# Varying a nanobody against arsenate reductase

The target is arsenate reductase from Pseudomonadota: MTMILYGISNCDTVKKARRWLDEQGVAYRFHDVRKDGLDAVRLQGWIDALGWEKLLNKAGTTFRKLPEAQKEGLDAASAKALMLDQPAMIRRPVVEAGGDVSVGFSAADWQARFAA

The starting nanobody, numbered sequentially along its chain, is: DVQLVESGGGLVQAGGSLRLSCAASGYNFRFRHMYWGRQAPGKGREWVSGIDFDGSDTAYASSVKGRFTISRDNAKNTLYLQMNNLKPEDTALYYCAKRKSNLSKTLDYWGQGTQVTVSS

A model of the two together, with the target as the first chain:
Amino acid sequence: MTMILYGISNCDTVKKARRWLDEQGVAYRFHDVRKDGLDAVRLQGWIDALGWEKLLNKAGTTFRKLPEAQKEGLDAASAKALMLDQPAMIRRPVVEAGGDVSVGFSAADWQARFAA
Amino acid sequence: DVQLVESGGGLVQAGGSLRLSCAASGYNFRFRHMYWGRQAPGKGREWVSGIDFDGSDTAYASSVKGRFTISRDNAKNTLYLQMNNLKPEDTALYYCAKRKSNLSKTLDYWGQGTQVTVSS
């Protein structure tokens, strides 16, 4: 199993997460979802593990600019379609490690999971 | 406590083979790149080989390429170096090593080493 960090390279939270991993000596692969894309099978896997509500960033400007009809009545299928179309709506970073998937950066949680 | 314990060294005739092992403990081995280095008598330390944390990429010093193979078993927290077609100039103390951070340009931890002596 590998450790893969998904996000957008110029995002402040992703930069903080990568800096933390580098300072702790934790090796990882980085996948930029905007530059390198994100396939539907992988996104479905994240949705299955975390739920679409944890993945969809409704607070960001990309989501808030959507037509109101697209923002109402969301479900897993419509949220997936939005996130595939505009990966910037995916909360980040997403981490795949040891068969587990998570979203967000927490130094305390990551210390226990990866650096110990 | 980080511990790196090398084994598998010995006396071998030129042209022979040895397999070195490095048992690692005290850190999350599967998330760390690992390296072999060596030090011949009267000489400085020399990088020999490196392997990525997941085994996907390897690198070798030109002097050993084609003869040495680095590998790892993350389930056993063990690093290996298969050394074939050994030459007298391969005689050295061999040690496994790791970096303290991904930003370090030097190897910061290494074991006490295992002696390899190649006779002609």

All structures and binding outcomes here are computational predictions, and none has been measured.

## 1. R32Q and S56Y

With R32Q in CDR1 and S56Y in CDR2, the modelled interaction is essentially unchanged. Q32 keeps the hydrogen bond to the backbone of target G25 but loses arginine's packing there. Y56 only grazes target R29, to which serine was hydrogen-bonded, and binder N28 loses its bond to target A116. The contacts do not explain why these losses are tolerated. The starting nanobody remains the parent sequence.

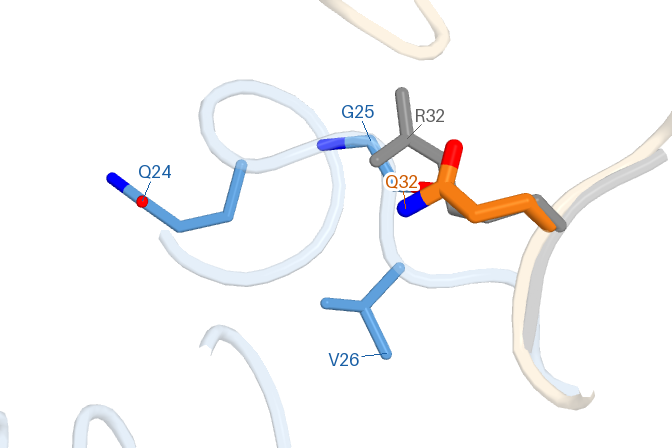
R32Q beside target Q24, G25 and V26, with the old side chain gray, the new one orange and target residues blue. Here and below, any dashes link polar atoms that lie close in one sampled model; the discussion ignores those that don't recur across predictions.

## 2. N28K and N102M

Combining N28K in CDR1 with N102M in CDR3 makes the modelled interaction stronger. K28 rests against target F114, replacing hydrogen bonds to the backbone of F114 and A116. M102 gives up side-chain hydrogen bonds to target D22 and V26, keeps the backbone bond to D22 and extends its packing to A27. Added packing may be responsible, but neither substitution is tested alone. Both enter the parent sequence.

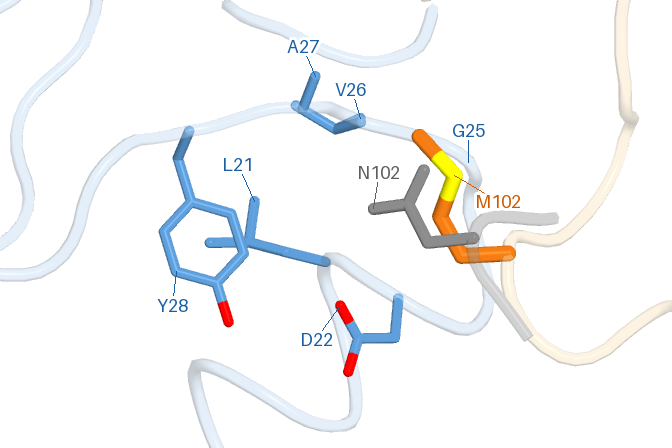
N102M among target D22, G25, V26 and A27.

## 3. F53S and D54V

This candidate carries F53S and D54V in CDR2, and its modelled interaction is much weaker. In the parent sequence, F53 lies against target T2, A27, Y28 and R29, while D54 forms a salt bridge with R29. The candidate cannot be placed reliably on the target, plausibly because serine lacks the ring and valine lacks the charge. Neither is kept.

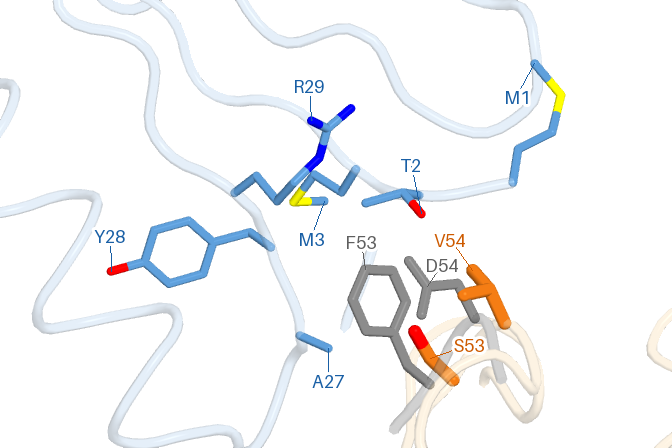
F53S and D54V near target T2, A27, Y28 and R29.

## 4. R32P and D54S

R32P in CDR1 and D54S in CDR2 weaken the modelled interaction greatly and are dropped. Binder R32 normally hydrogen-bonds to the backbone of target Q24, G25 and A115. Proline cannot donate such bonds and may distort the loop, while serine cannot replace the salt bridge to target R29. These reasons are inferences, since no dependable binding arrangement emerges.

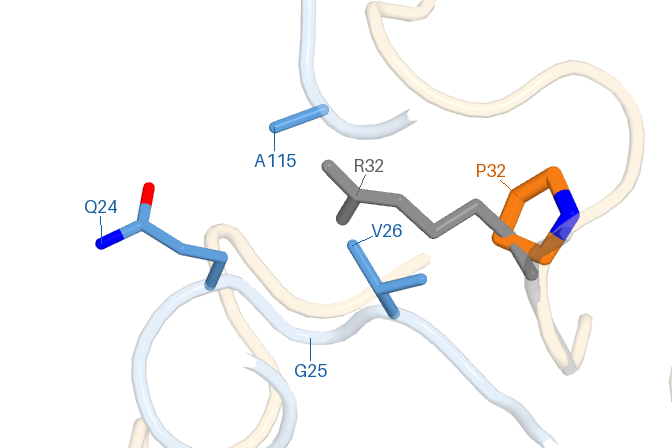
R32P laid onto the parent's pose, with target Q24, G25, V26 and A115.

## 5. S56R and M102N

When S56R in CDR2 joins the reversion M102N in CDR3, the modelled interaction gets stronger. N102 regains its hydrogen bonds to target D22 and the V26 backbone. R56 exchanges a hydrogen bond to target R29 for a close approach of like charges, which offers no obvious benefit. The restored bonds may help, although candidate 2 improves while losing them. The parent sequence now carries K28, R56 and the original N102.

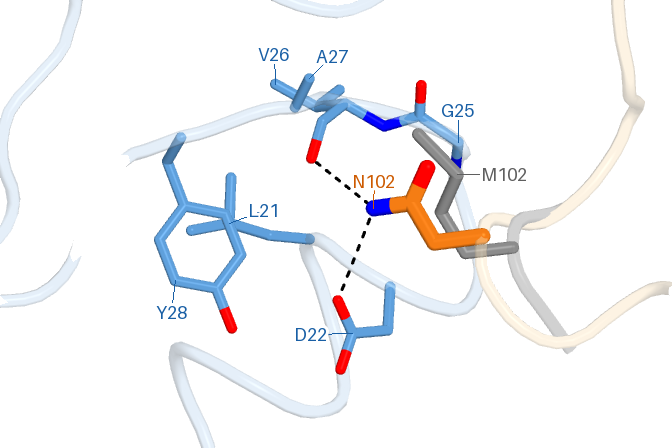
M102N beside target D22, G25 and V26.

## 6. F31G and R32G

Two CDR1 substitutions, F31G and R32G, leave the modelled interaction far weaker. Binder F31 ordinarily nestles against target M3 and F114, and binder R32 bonds to the backbone of Q24 and G25. Glycines remove both side chains and probably loosen the loop, which could explain why the candidate's placement is uncertain. The parent sequence stands.

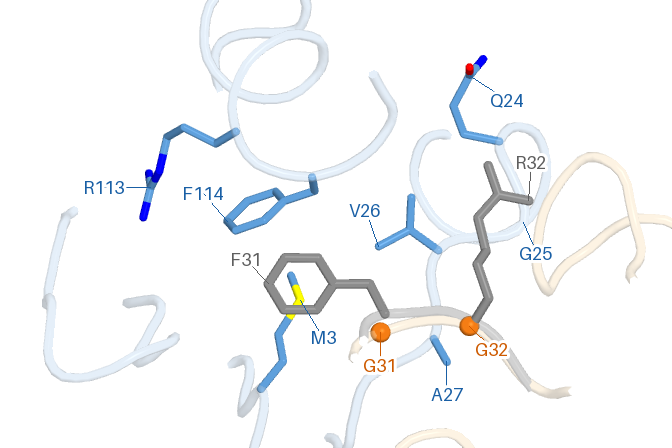
F31G and R32G overlaid on the parent's pose, near target M3, Q24, G25 and F114.

## 7. F31L and R32Q

With F31L and R32Q at the same CDR1 positions, the modelled interaction weakens sharply. L31 still contacts target M3 and F114, adds V26 and retains the backbone bond to A27. Q32 keeps only the bond to target G25. These modest changes do not fully explain the drop. R32Q is tolerated in candidate 1, which casts suspicion on leucine, though the backgrounds differ. Both substitutions are discarded.

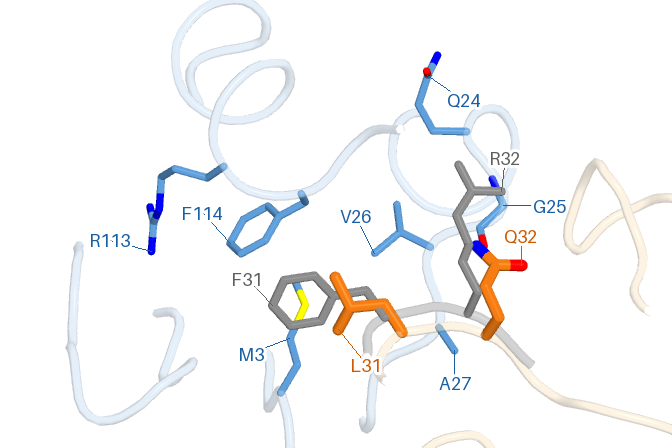
F31L and R32Q with target M3, G25, V26 and F114.

## 8. F31L and N102G

Pairing F31L in CDR1 with N102G in CDR3 gives a much weaker modelled interaction, so the parent sequence is retained. The pair removes the aromatic ring beside target M3 and F114, along with the amide that bonds to target D22 and V26. No trustworthy complex is predicted, and either loss could be responsible.

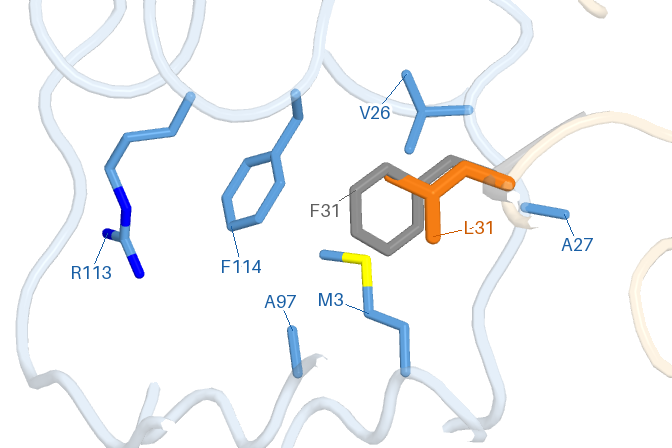
F31L near target M3, V26, A27 and F114.

## 9. Y27F and K28P

After Y27F and K28P in CDR1, the modelled interaction is weaker. Binder position 27 only brushes target A116 with either ring. K28 lies against target F114 and A116, whereas P28 contacts A115 and A116. Losing the F114 contact or constraining the loop with proline may be the cost. Neither substitution carries forward.

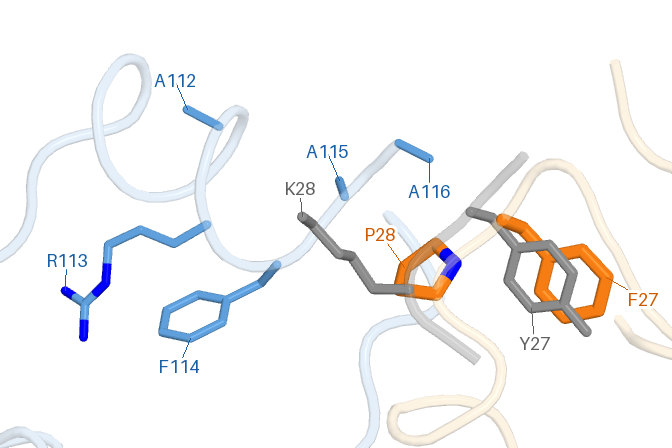
K28P and Y27F beside target F114, A115 and A116.

## 10. R56W and K100Y

R56W in CDR2 and K100Y in CDR3 make the modelled interaction weaker. Tryptophan removes the like charge near target R29 but scarcely reaches that residue. Binder position 100 stays at the fringe of target E23, Q24 and G25. The contacts give no clear reason for the decline, and the candidate is set aside.

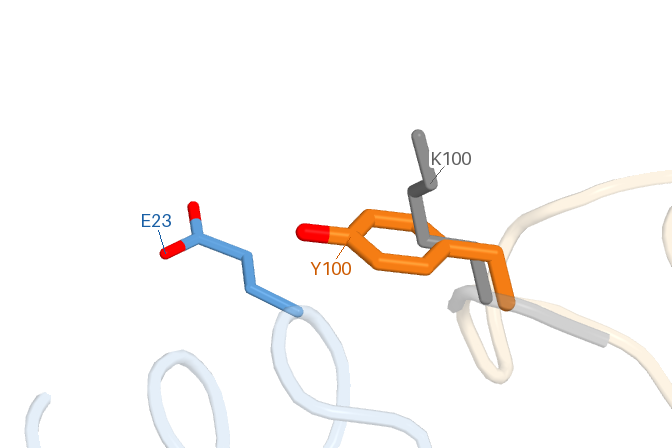
K100Y next to target E23.

## 11. F53V and D54N

The CDR2 substitutions F53V and D54N produce a far weaker modelled interaction. Binder F53 spans target T2, M3, A27, Y28 and R29, while binder D54 hydrogen-bonds to T2 and pairs with the charge of R29. Valine is probably too small for that surface, and asparagine keeps aspartate's shape without its charge. The candidate's position on the target is unresolved, and it is not kept.

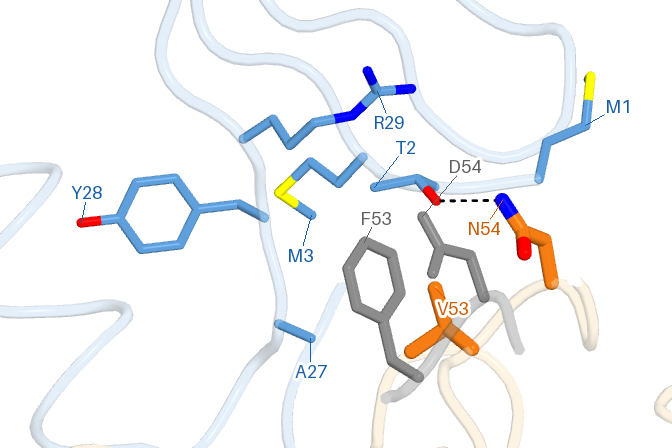
F53V and D54N with target T2, M3, A27, Y28 and R29.

## 12. F31L and D54N

This candidate combines F31L in CDR1 with D54N in CDR2, and the modelled interaction gets much weaker. Both are chemically conservative, yet together they remove the ring against target M3 and F114 and a salt bridge to target R29. Their effects cannot be separated, and the predicted complex is too uncertain to interpret. The parent sequence is unchanged.

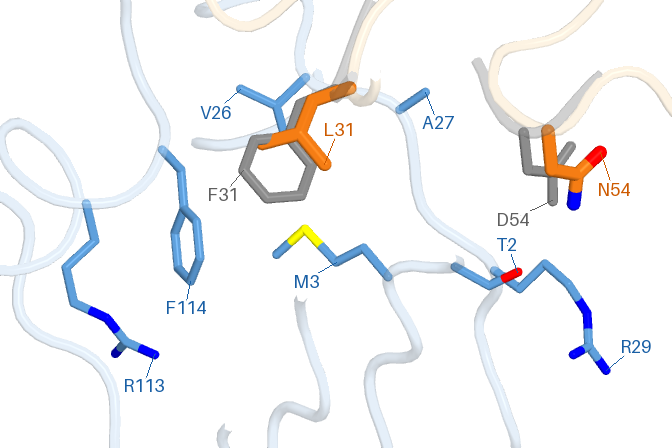
F31L and D54N near target T2, M3, R29 and F114.

## 13. R30F and D52S

R30F in CDR1 and D52S in CDR2 strengthen the modelled interaction. Binder R30 has no lasting target contact, whereas F30 settles against target M1 and T2. S52 replaces a salt bridge to target R29 with a hydrogen bond. Target T2 also loses its packing with binder F53 and its hydrogen bond with binder D54. The new aromatic contact plausibly outweighs these losses, though it is not tested alone. Both substitutions join the parent sequence.

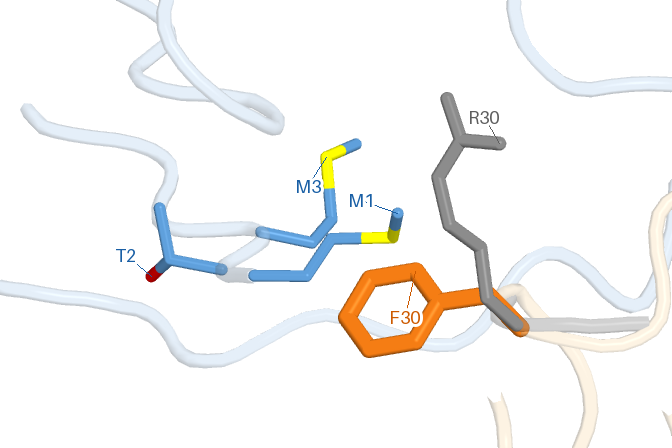
R30F beside target M1, T2 and M3.

## 14. F53V and D57T

With F53V and D57T in CDR2, the modelled interaction gets weaker. V53 touches only target T2, where phenylalanine covers M3, A27, Y28 and R29. Target R29 also loses its salt bridges to binder positions 54 and 57 and its hydrogen bond to S52. CDR1 gains contacts with target A97, G98 and A115, suggesting a shift that fails to compensate. The pair is dropped.

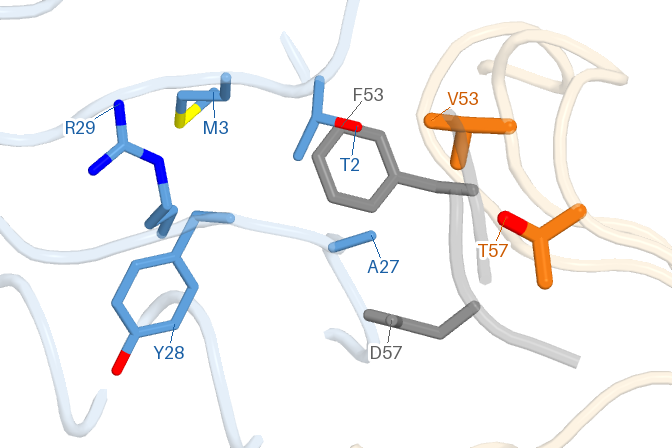
F53V and D57T with target T2, M3, A27, Y28 and R29.

## 15. R32F and N102L

Introducing R32F in CDR1 and N102L in CDR3 weakens the modelled interaction greatly. In the parent sequence, R32 bonds to the backbone of target G25 and F114, and N102 to target D22 and V26. Neither hydrophobic side chain can form hydrogen bonds, which may be why no convincing complex appears. Neither is adopted.

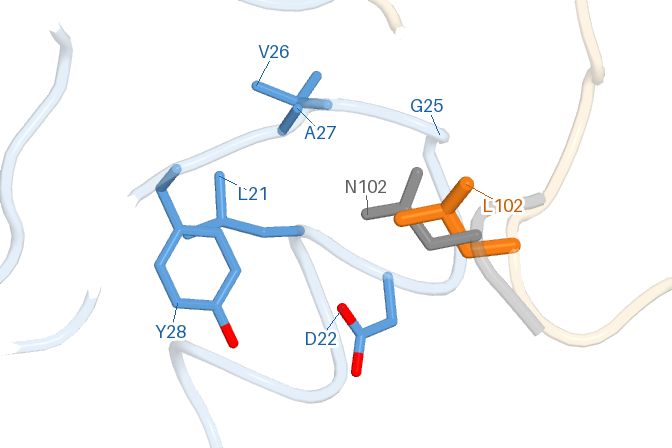
N102L among target D22, G25 and V26.

## 16. R32H and S52D

R32H in CDR1 and the reversion S52D in CDR2 yield a weaker modelled interaction. H32 holds on to target G25 but loses the V26 contact and the bond to the F114 backbone. D52 restores a salt bridge to target R29. Histidine's shorter reach is a plausible cause, although serine may also suit position 52 better. The parent sequence stays as it is.

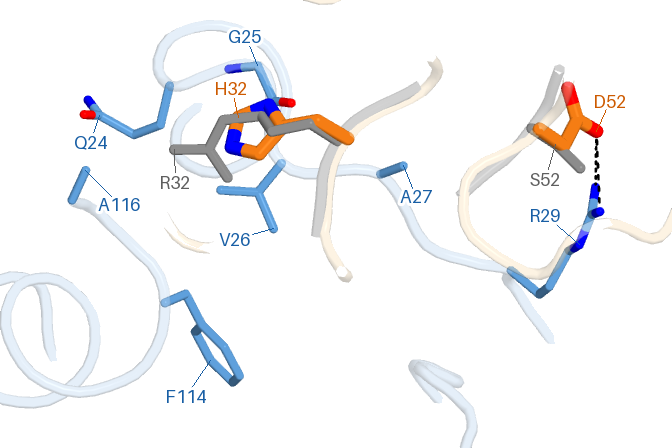
R32H and S52D near target G25, V26, R29 and F114.

## 17. F30Y and N102G

With F30Y in CDR1 and N102G in CDR3, the modelled interaction becomes far weaker. Y30 no longer rests on target M1 and T2, and G102 retains only the backbone bond to target D22. Binder R32 also loses its contacts with target V26 and F114. New packing of binder F53 against T2 and binder L103 against E23 apparently cannot make up the difference, and the candidate is discarded.

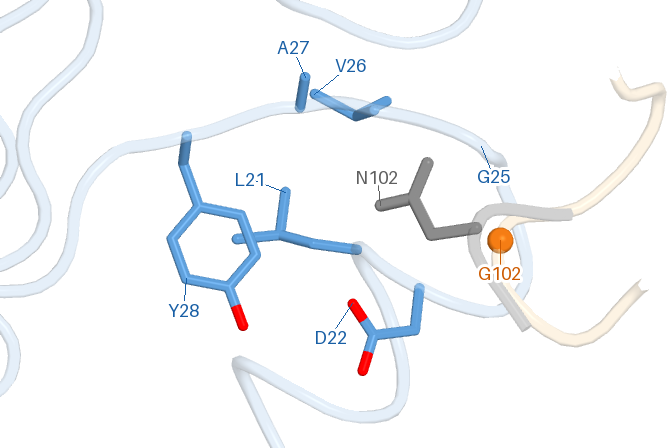
N102G beside target D22, G25 and V26.

## What the predictions favor

The best design overall is candidate 13: DVQLVESGGGLVQAGGSLRLSCAASGYKFFFRHMYWGRQAPGKGREWVSGISFDGRDTAYASSVKGRFTISRDNAKNTLYLQMNNLKPEDTALYYCAKRKSNLSKTLDYWGQGTQVTVSS

It carries N28K, R30F, D52S and S56R. Its modelled interaction is much stronger than that of the starting nanobody, and its interface is predicted with confidence.

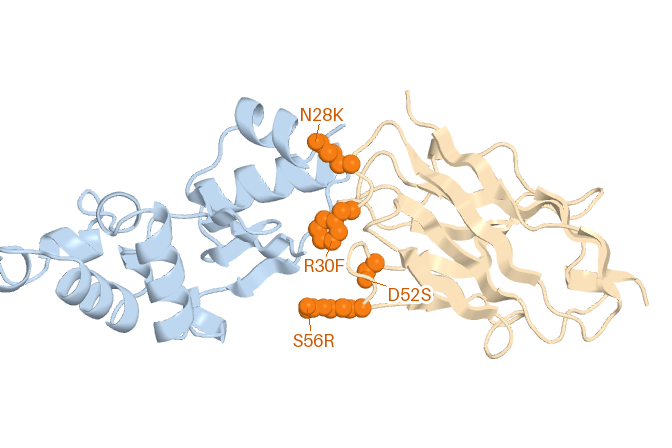
The final complex, with the target pale blue, the binder pale orange and side chains that differ from the start as orange spheres.

Because substitutions come in pairs, preferences at single positions are inferences. The predictions favor phenylalanine at binder positions 30, 31 and 53, covering the target's N-terminus, V26 to R29, and F114. Around target R29, they favor acidic D54 and D57 with a small polar S52. The target's exposed backbone suits hydrogen-bond donors: a long arginine at binder position 32 and an asparagine at 102, which also engages target D22. Glutamine at 32 and methionine at 102 are each tolerated in one pairing. Binder K28 lies against target F114, while the role of binder R56 is unexplained.

The predictions disfavor candidates that shrink the binder's rings at 31 or 53, neutralize D54, put glycine at 102, or introduce proline or glycine at CDR1 contact positions.